Shaping an antibody interface with ubiquitin-related modifier 1

This site on ubiquitin-related modifier 1 from Aspergillus oryzae poses a problem of mixed chemistry. Its strands present leucine and valine side chains, while the nearby helices and loops carry many charged groups, most of them acidic. A binder must cover nonpolar surface while compensating any charge that it removes from water.

The target sequence: MTTDTEINPESARPEAHGSLSVTVEFTGGLEMLFSNERKHSVTLPARLSDGGRPSISFLLEYLVKNVMKDERKELFMLEDNVRPGILVLINDADWELEGEEKYELQPADNIVFVSTLHGG

The starting binder, an antibody Fv: VH: QVQLVESGGGVVRPGRSLRLSCAASGFTLRRYAMNWVRQAPGKGLEWVAYIDPGSGTTYYRDSVKGRFTISRDDSKNTLYLQMNSLRTEDTAVYYCARETPKKVPGVDPILVLGVWGLGTTVTVSS VL: DIVMTQSPLSLSVTPGEPASISCRSSQSLVDSNGNNLLDWYLQKPGHSPQLLIYLASNRASGVPDRFSGSGSGTEYTLKISRVEAEDVGVYYCMQNLQIRRTFGQGTKLEIK

Backbone model:
Amino acid sequence: MTTDTEINPESARPEAHGSLSVTVEFTGGLEMLFSNERKHSVTLPARLSDGGRPSISFLLEYLVKNVMKDERKELFMLEDNVRPGILVLINDADWELEGEEKYELQPADNIVFVSTLHGG
Amino acid sequence: QVQLVESGGGVVRPGRSLRLSCAASGFTLRRYAMNWVRQAPGKGLEWVAYIDPGSGTTYYRDSVKGRFTISRDDSKNTLYLQMNSLRTEDTAVYYCARETPKKVPGVDPILVLGVWGLGTTVTVSS
Amino acid sequence: DIVMTQSPLSLSVTPGEPASISCRSSQSLVDSNGNNLLDWYLQKPGHSPQLLIYLASNRASGVPDRFSGSGSGTEYTLKISRVEAEDVGVYYCMQNLQIRRTFGQGTKLEIK
């Protein structure tokens, strides 16, 4: 049954059936790269086009492409990961305990990015 | 498991040099600020030097400034302390310490000295 | 430099009894957000220092709840509600307000 009146694009969208929401926070001055907003609600597909699940690596690329307002990607990402001096907390734990950039995101995760550089 | 192991300590005469190494394992050194902290025999802890992540800025306690150089080789996951013009008062156990993020609800993350090495002993005597 | 002063410098405590250590700073350790940037470390005999308490009152992972920290501004206290044999060692407060960290002199805790 596939009439226009029975298919609501929003109710049939893959996002509505398979999306996840996480909170992303930027601290230590990083918020300046993201519209001076410390906290962002981010909605991602629950499944990627290759069938995999979104990881922190996917989130990093998403943030640079869709949320970041500064054109200089290297202020946030370098060599396909966070630049030196950006630390990542996953639900208040250092991501080193959770698998770092390969950590698979869960619904309602809270991801905090903090810049720790003091000079340069 | 996260670990820091210092080496390069020894017994030297005043005026000589030593280079300490701090080998990191279980984490990527490049991401973290690092410190050296020392402890003279029978005495308390004394912060010595700090280096930012990457090729970052350095800070030193006044008594070692100009004589000691903190550096890092992130490709080898190793922190260094070059100690020149050593004095008897530099005699101590030297620890490397990694800054570690801590989060409390409602508080921006702070950095603590959360991972410490095993220490290496430097003795400067005539 | 921010001077950190601990009191007492030595404690002898009967097992099961409480212990209290004071730490005073030469200037306020409160940051612009109202946080008290004072940490406590324990160095057990023959070991490296280990973090006990951060932000004046927060226990590090694995630290028993008999340890508690309190204080604000320039005055801070570490309390052990019931001392156990494993608690022996030297306790240091450290200001974490500046990159150039400074420690108190240390308080040696012994079992009587």

Binder residues are marked HC for the heavy chain or LC for the light chain, and unmarked residues belong to the target. Numbering runs sequentially along each chain and follows no antibody convention. All structures and outcomes here are computed predictions, and real binding may differ. Each trial modifies the working design, the best so far, which at first is the starting binder.

1. The binder bearing HC Pro53 to His is predicted to engage the target far less tightly than the working design does. The proline, in CDR-H2, rests against target Pro84 and Gly85, whereas the histidine variant cannot be placed on the target with confidence. A larger, polar ring may fit poorly against this loop, and the backbone restraint of proline may also be missed. Proline stays.

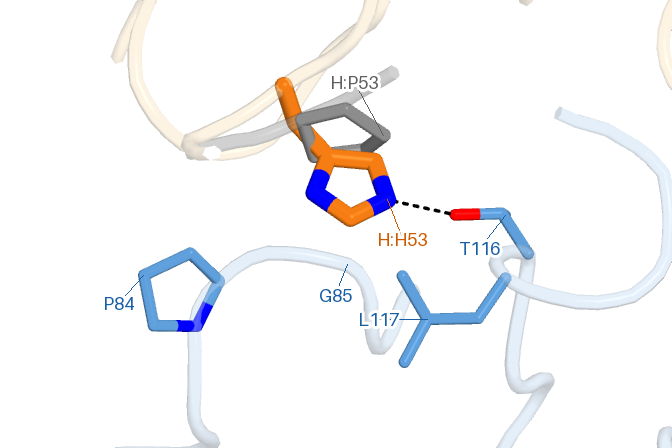
HC Pro53 to His, with the old side chain in gray, the new one in orange, and target Pro84, Gly85, Thr116 and Leu117 in blue. Each close-up shows one of several predicted models, with close polar atoms joined by dashes; a bond that most other predictions lack is treated as absent in the text.

2. The LC Asn33 to Asp variant is modelled as neither a stronger nor a weaker binder than the working design. Neither side chain makes steady contact from this CDR-L1 position. Elsewhere, HC Tyr59 gains a hydrogen bond to the Gly119 backbone and HC Arg98 a salt bridge to Asp94, while HC Pro53 leaves Pro84. The change is set aside.

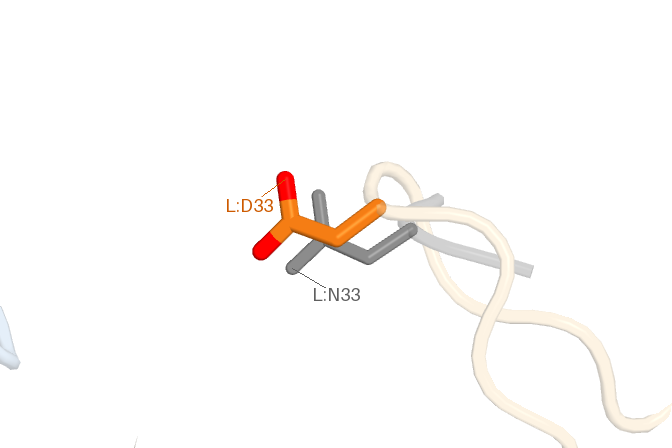
LC Asn33 to Asp, with no target residue near enough to draw.

3. If HC Arg98 is changed to His, the target is expected to find the binder a looser partner. The arginine, in CDR-H3, forms a salt bridge with Glu96, which histidine only grazes. Being shorter and mostly neutral, histidine probably cannot replace that ion pair. New contacts from HC Val2 and HC Phe27 to Glu96 do not make up the difference, and arginine stays.

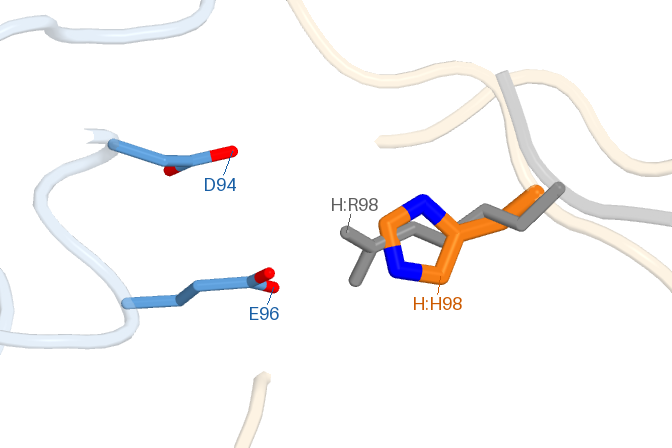
HC Arg98 to His, beside target Asp94 and Glu96.

4. The computed affinity of the HC Pro101 to Val variant comes out ahead of the working design's. Both residues lie against Leu87, Leu89 and Asp94, so the identity of the partners does not explain the gain. Branched valine may fit the leucines better, or it may let the CDR-H3 backbone relax. Valine enters the working design.

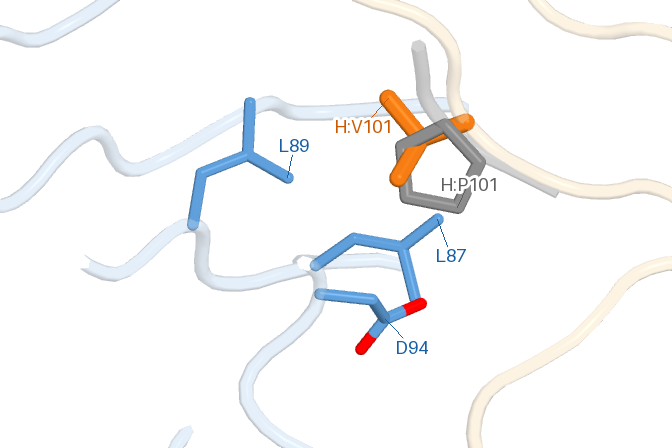
HC Pro101 to Val, facing target Leu87, Leu89 and Asp94.

5. HC Leu111 to Met yields a binder predicted to grip the target about as firmly as the working design. Leucine at this CDR-H3 position touches Thr116, and the longer, flexible methionine reaches Leu87 as well. HC Asp52 gains contact with His118, but HC Arg31 loses its salt bridge to Glu101 and HC Pro109 leaves Thr27. Gains and losses may cancel, and the change is not adopted.

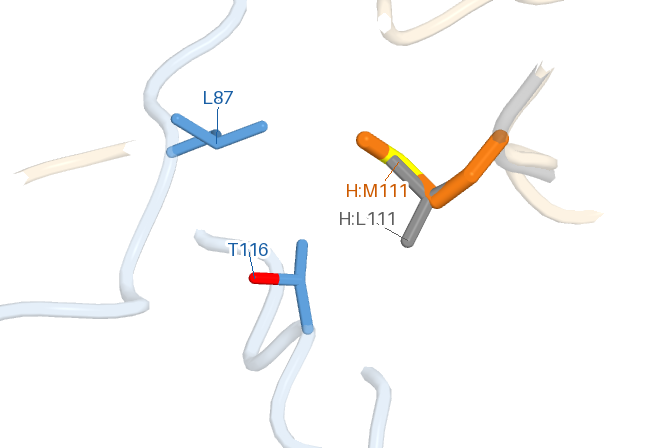
HC Leu111 to Met, near target Leu87 and Thr116.

6. The binder bearing HC Asp52 to Glu, HC Val101 to Pro and LC Ala56 to Val is modelled to engage the target about as tightly as the working design does. Glutamate keeps the aspartate's contact with Leu117 and adds a hydrogen bond to the His118 backbone. The restored proline has the same partners as valine, and LC position 56 makes no steady contact in either form. A gain from glutamate might offset the return to proline, but this trial cannot separate the effects. The combination is dropped.

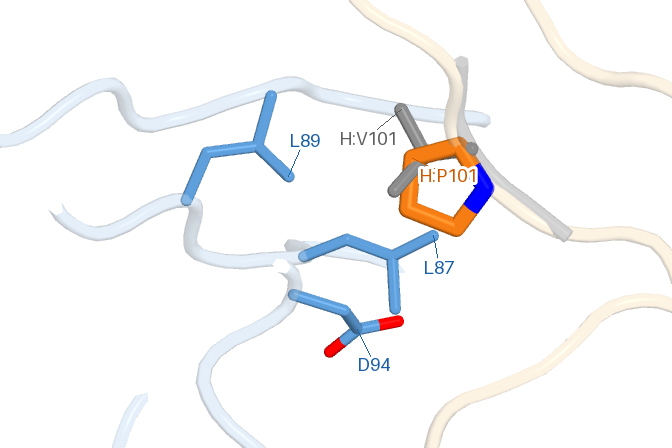
HC Val101 to Pro, with target Leu87, Leu89 and Asp94.

7. The HC Tyr32 to Val variant, built from the working design, is predicted to be much the weaker binder. This CDR-H1 tyrosine lies against Leu87 and hydrogen bonds to Asp94, answering both kinds of surface. With valine, no reliable bound arrangement emerges. Valine lacks a hydroxyl and is probably too short to fill the ring's place, so tyrosine stays.

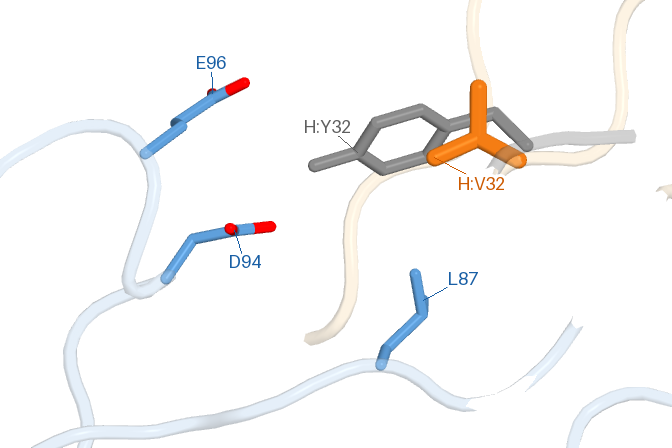
HC Tyr32 to Val, near target Leu87, Asp94 and Glu96.

8. If HC Asp52 to Glu is introduced alone, the target is expected to find the binder a slightly tighter partner. In the working design, this CDR-H2 aspartate touches Leu117 but lacks the hydrogen bond to the His118 backbone that it made in the starting binder. Glutamate makes both contacts, plausibly because its extra methylene extends the carboxylate's reach. The change is carried forward.

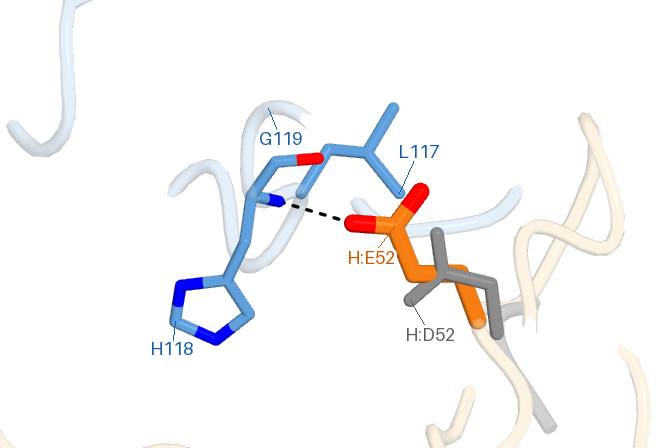
HC Asp52 to Glu, alongside target Leu117, His118 and Gly119.

9. The predicted affinity of the HC Ser55 to Asp variant comes out about even with the working design's. Neither residue holds a steady contact, so the added charge probably faces water. Elsewhere, HC Tyr32 gains a hydrogen bond to Glu96 and packing appears at Gly119 and Gly120, while HC Pro53 leaves Leu117. Serine stays.

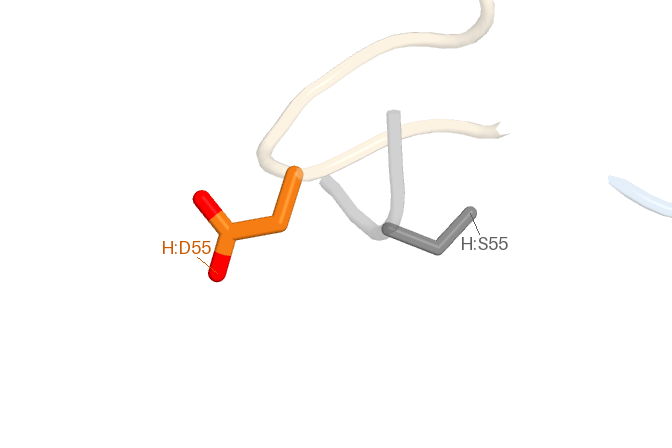
HC Ser55 to Asp, with no target residue close enough to show.

10. HC Tyr32 to Arg yields a binder computed to grip the target less firmly than the working design. Arginine retains contact with Leu87 and replaces the hydrogen bond to Asp94 with salt bridges to Asp94 and Glu96. These contacts look favorable and do not explain the loss. Desolvating and ordering a flexible, charged side chain may cost more than the ion pairs return. Together with the valine result, this suggests that tyrosine's shape matters, and it is retained.

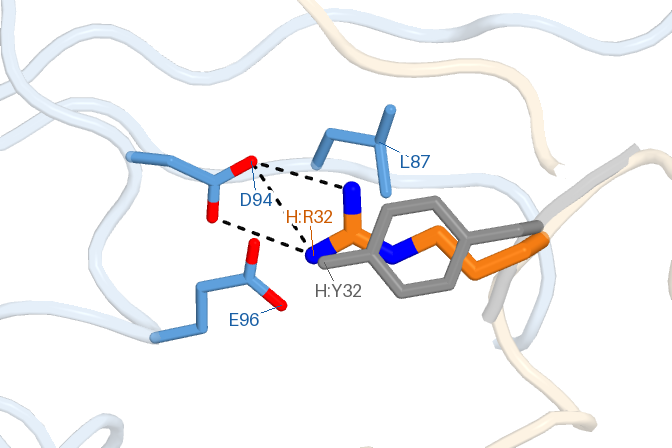
HC Tyr32 to Arg, with target Leu87, Asp94 and Glu96.

11. The binder bearing HC Leu111 to Met, LC Asn33 to Asp and LC Leu37 to Met is predicted to engage the target slightly more tightly than the working design does. HC Met111 again adds Leu87 to the existing Thr116 contact, while neither LC position steadily touches the target before or after. The first two changes were each neutral in earlier backgrounds and the third is untested alone, so none can be given the credit. All three are carried forward.

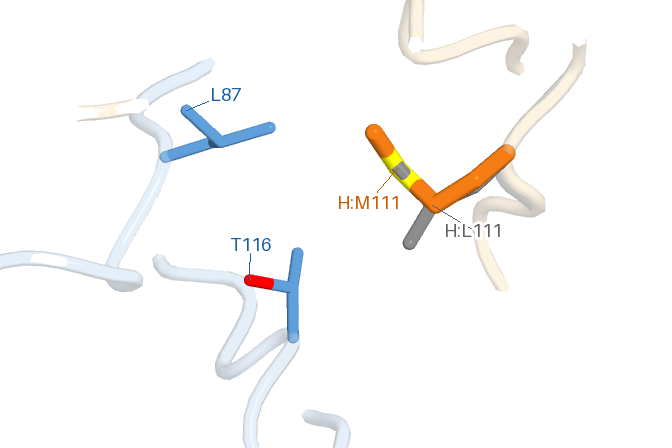
HC Leu111 to Met, beside target Leu87 and Thr116.

12. The HC Arg31 to Trp variant is modelled as neither a stronger nor a weaker binder than the working design. The CDR-H1 arginine rests on Trp95 and pairs with Glu100 and Glu101. Tryptophan gives up those salt bridges but keeps Trp95 and spreads over Asn81, Val82 and Pro84. HC Arg30 gains a salt bridge to Glu79, while some packing elsewhere is lost, including HC Val101 against Leu87. Broad aromatic contact may roughly repay the lost charge pairing. Arginine stays.

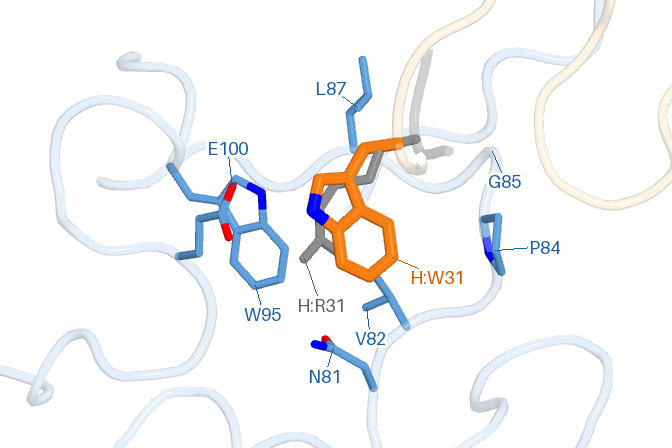
HC Arg31 to Trp, among target residues including Asn81, Val82, Pro84, Trp95 and Glu100.

13. If HC Thr28 is changed to His, the target is expected to find the binder a slightly looser partner. Threonine only brushes Glu100, whereas histidine hydrogen bonds to it, but nearby HC Arg30 loses contact with Pro84. A hydrogen bond that competes with water may be worth less than the packing lost. Threonine stays.

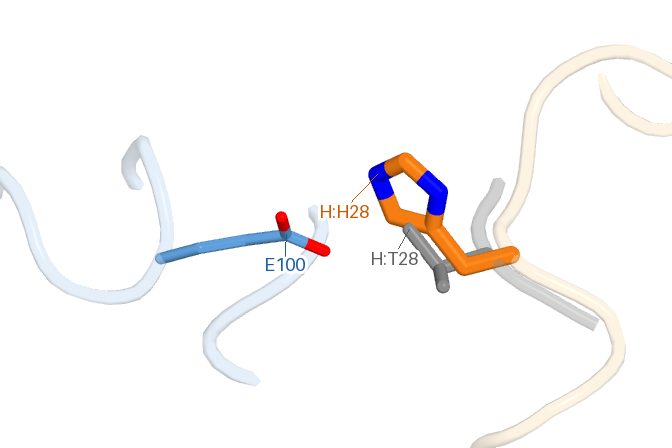
HC Thr28 to His, next to target Glu100.

14. The computed affinity of the HC Arg31 to Leu variant comes out behind the working design's. Leucine touches Val82 and Trp95 and makes a main-chain hydrogen bond with Gly85, but the salt bridges to Glu100 and Glu101 disappear. CDR-H3 also loses contacts with Leu89, Asp92 and Asp94. Unlike tryptophan, leucine may cover too little surface to compensate for the missing charge. The change is rejected.

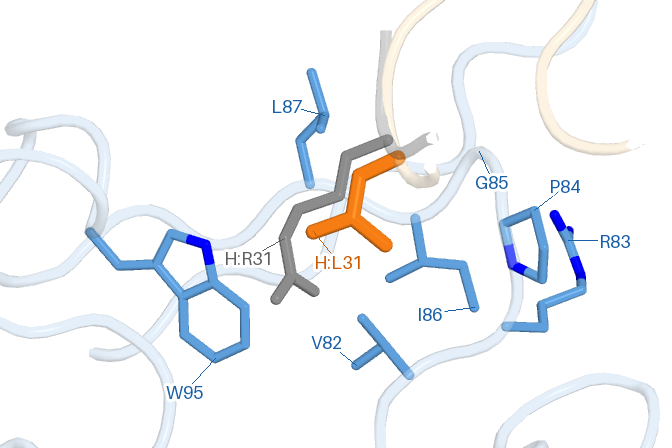
HC Arg31 to Leu, with target Val82 through Leu87 and Trp95.

15. HC Asp108 to Trp yields a binder predicted to grip the target far less firmly than the working design. The CDR-H3 aspartate pairs with Arg38, a basic residue in a largely acidic site. The tryptophan variant has no dependable placement on the target. Loss of the ion pair, crowding by the indole ring, or both may be responsible. Aspartate stays.

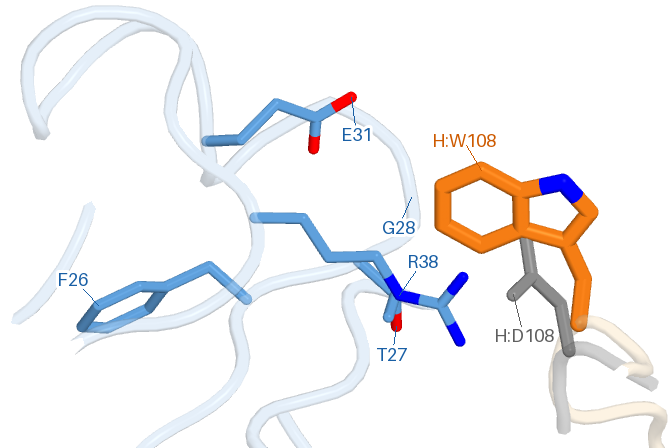
HC Asp108 to Trp, near target Phe26, Thr27, Gly28, Glu31 and Arg38.

16. The binder bearing HC Arg30 to Val is modelled to engage the target about as tightly as the working design does. Both side chains lean on Pro84, which suggests that this contact needs no positive charge. Elsewhere, HC Pro53 leaves Pro84 and HC Asp108 approaches the like charge of Glu25. The working design is unchanged.

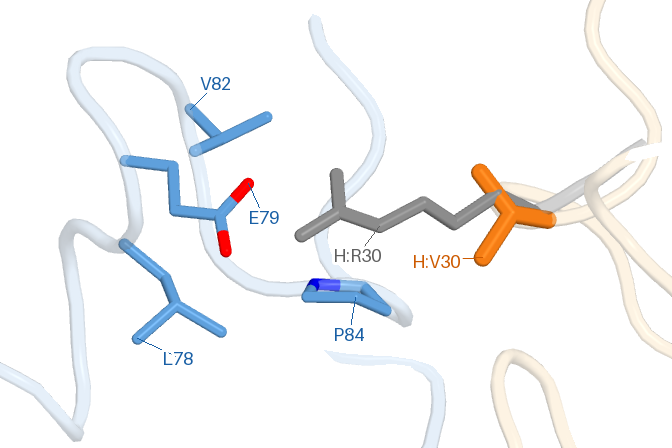
HC Arg30 to Val, with target Leu78, Glu79, Val82 and Pro84.

17. The variant combining HC Thr28 to Arg, HC Arg30 to Val and HC Val101 to His is predicted to be a far weaker binder than the working design. HC Arg28 turns a glancing contact with Glu100 into a salt bridge and hydrogen bonds through its backbone to Glu96. HC Val30 keeps Pro84, and HC His101 keeps Leu87, Leu89 and Asp94. However, HC Tyr32 leaves Leu87, HC Pro53 leaves Pro84, and HC Arg98 loses its salt bridge to Glu96. A bulky, polar histidine against the leucines could displace its neighbors, but only the change at HC position 30 has been tried alone, so the cause remains uncertain. None is kept.

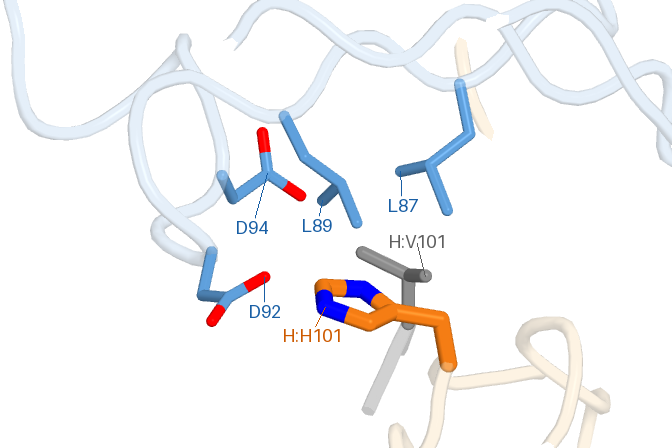
HC Val101 to His, facing target Leu87, Leu89, Asp92 and Asp94.

The best design overall comes from trial 11 and is predicted to bind far better than the starting binder, with moderate confidence in its modelled interface. It carries HC Asp52 to Glu, HC Pro101 to Val, HC Leu111 to Met, LC Asn33 to Asp and LC Leu37 to Met.

Its sequence: VH: QVQLVESGGGVVRPGRSLRLSCAASGFTLRRYAMNWVRQAPGKGLEWVAYIEPGSGTTYYRDSVKGRFTISRDDSKNTLYLQMNSLRTEDTAVYYCARETVKKVPGVDPIMVLGVWGLGTTVTVSS VL: DIVMTQSPLSLSVTPGEPASISCRSSQSLVDSDGNNMLDWYLQKPGHSPQLLIYLASNRASGVPDRFSGSGSGTEYTLKISRVEAEDVGVYYCMQNLQIRRTFGQGTKLEIK

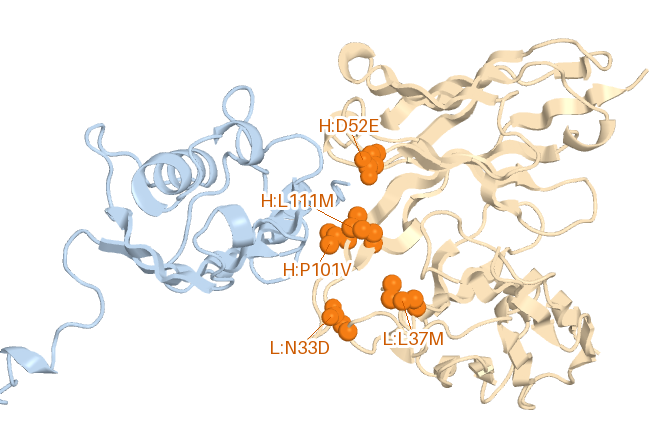
The whole final complex, with the target in pale blue, the binder in pale orange, and side chains that differ from the start as orange spheres.

The predictions favor an interface carried by the heavy chain, with nonpolar side chains covering the target's strands. HC position 101 does best with valine against Leu87 and Leu89, supported by HC Pro109 on Thr27, Leu89 and Val114. HC position 111 accepts leucine or methionine. HC position 32 favors tyrosine, which meets both Leu87 and Asp94. Along the target's loops, the preferred residues are compact HC Pro53 against Pro84 and Gly85 and, by a slight margin, HC Glu52 beside Leu117.

Around this center, the predictions favor matched charges: HC Arg98 for Glu96, HC Asp108 for Arg38, and HC Arg31 for Glu100 and Glu101, although tryptophan serves about as well at HC position 31. HC positions 30 and 55 and LC position 33 tolerate the changes tried. The changes to avoid most are histidine at HC position 53, valine at HC position 32, tryptophan at HC position 108 and the combination in trial 17. Smaller predicted penalties attach to HC Arg32, HC His98 and HC Leu31, and a slight one to HC His28. An added hydrogen bond or salt bridge does not by itself improve predicted binding, particularly when existing packing is disturbed.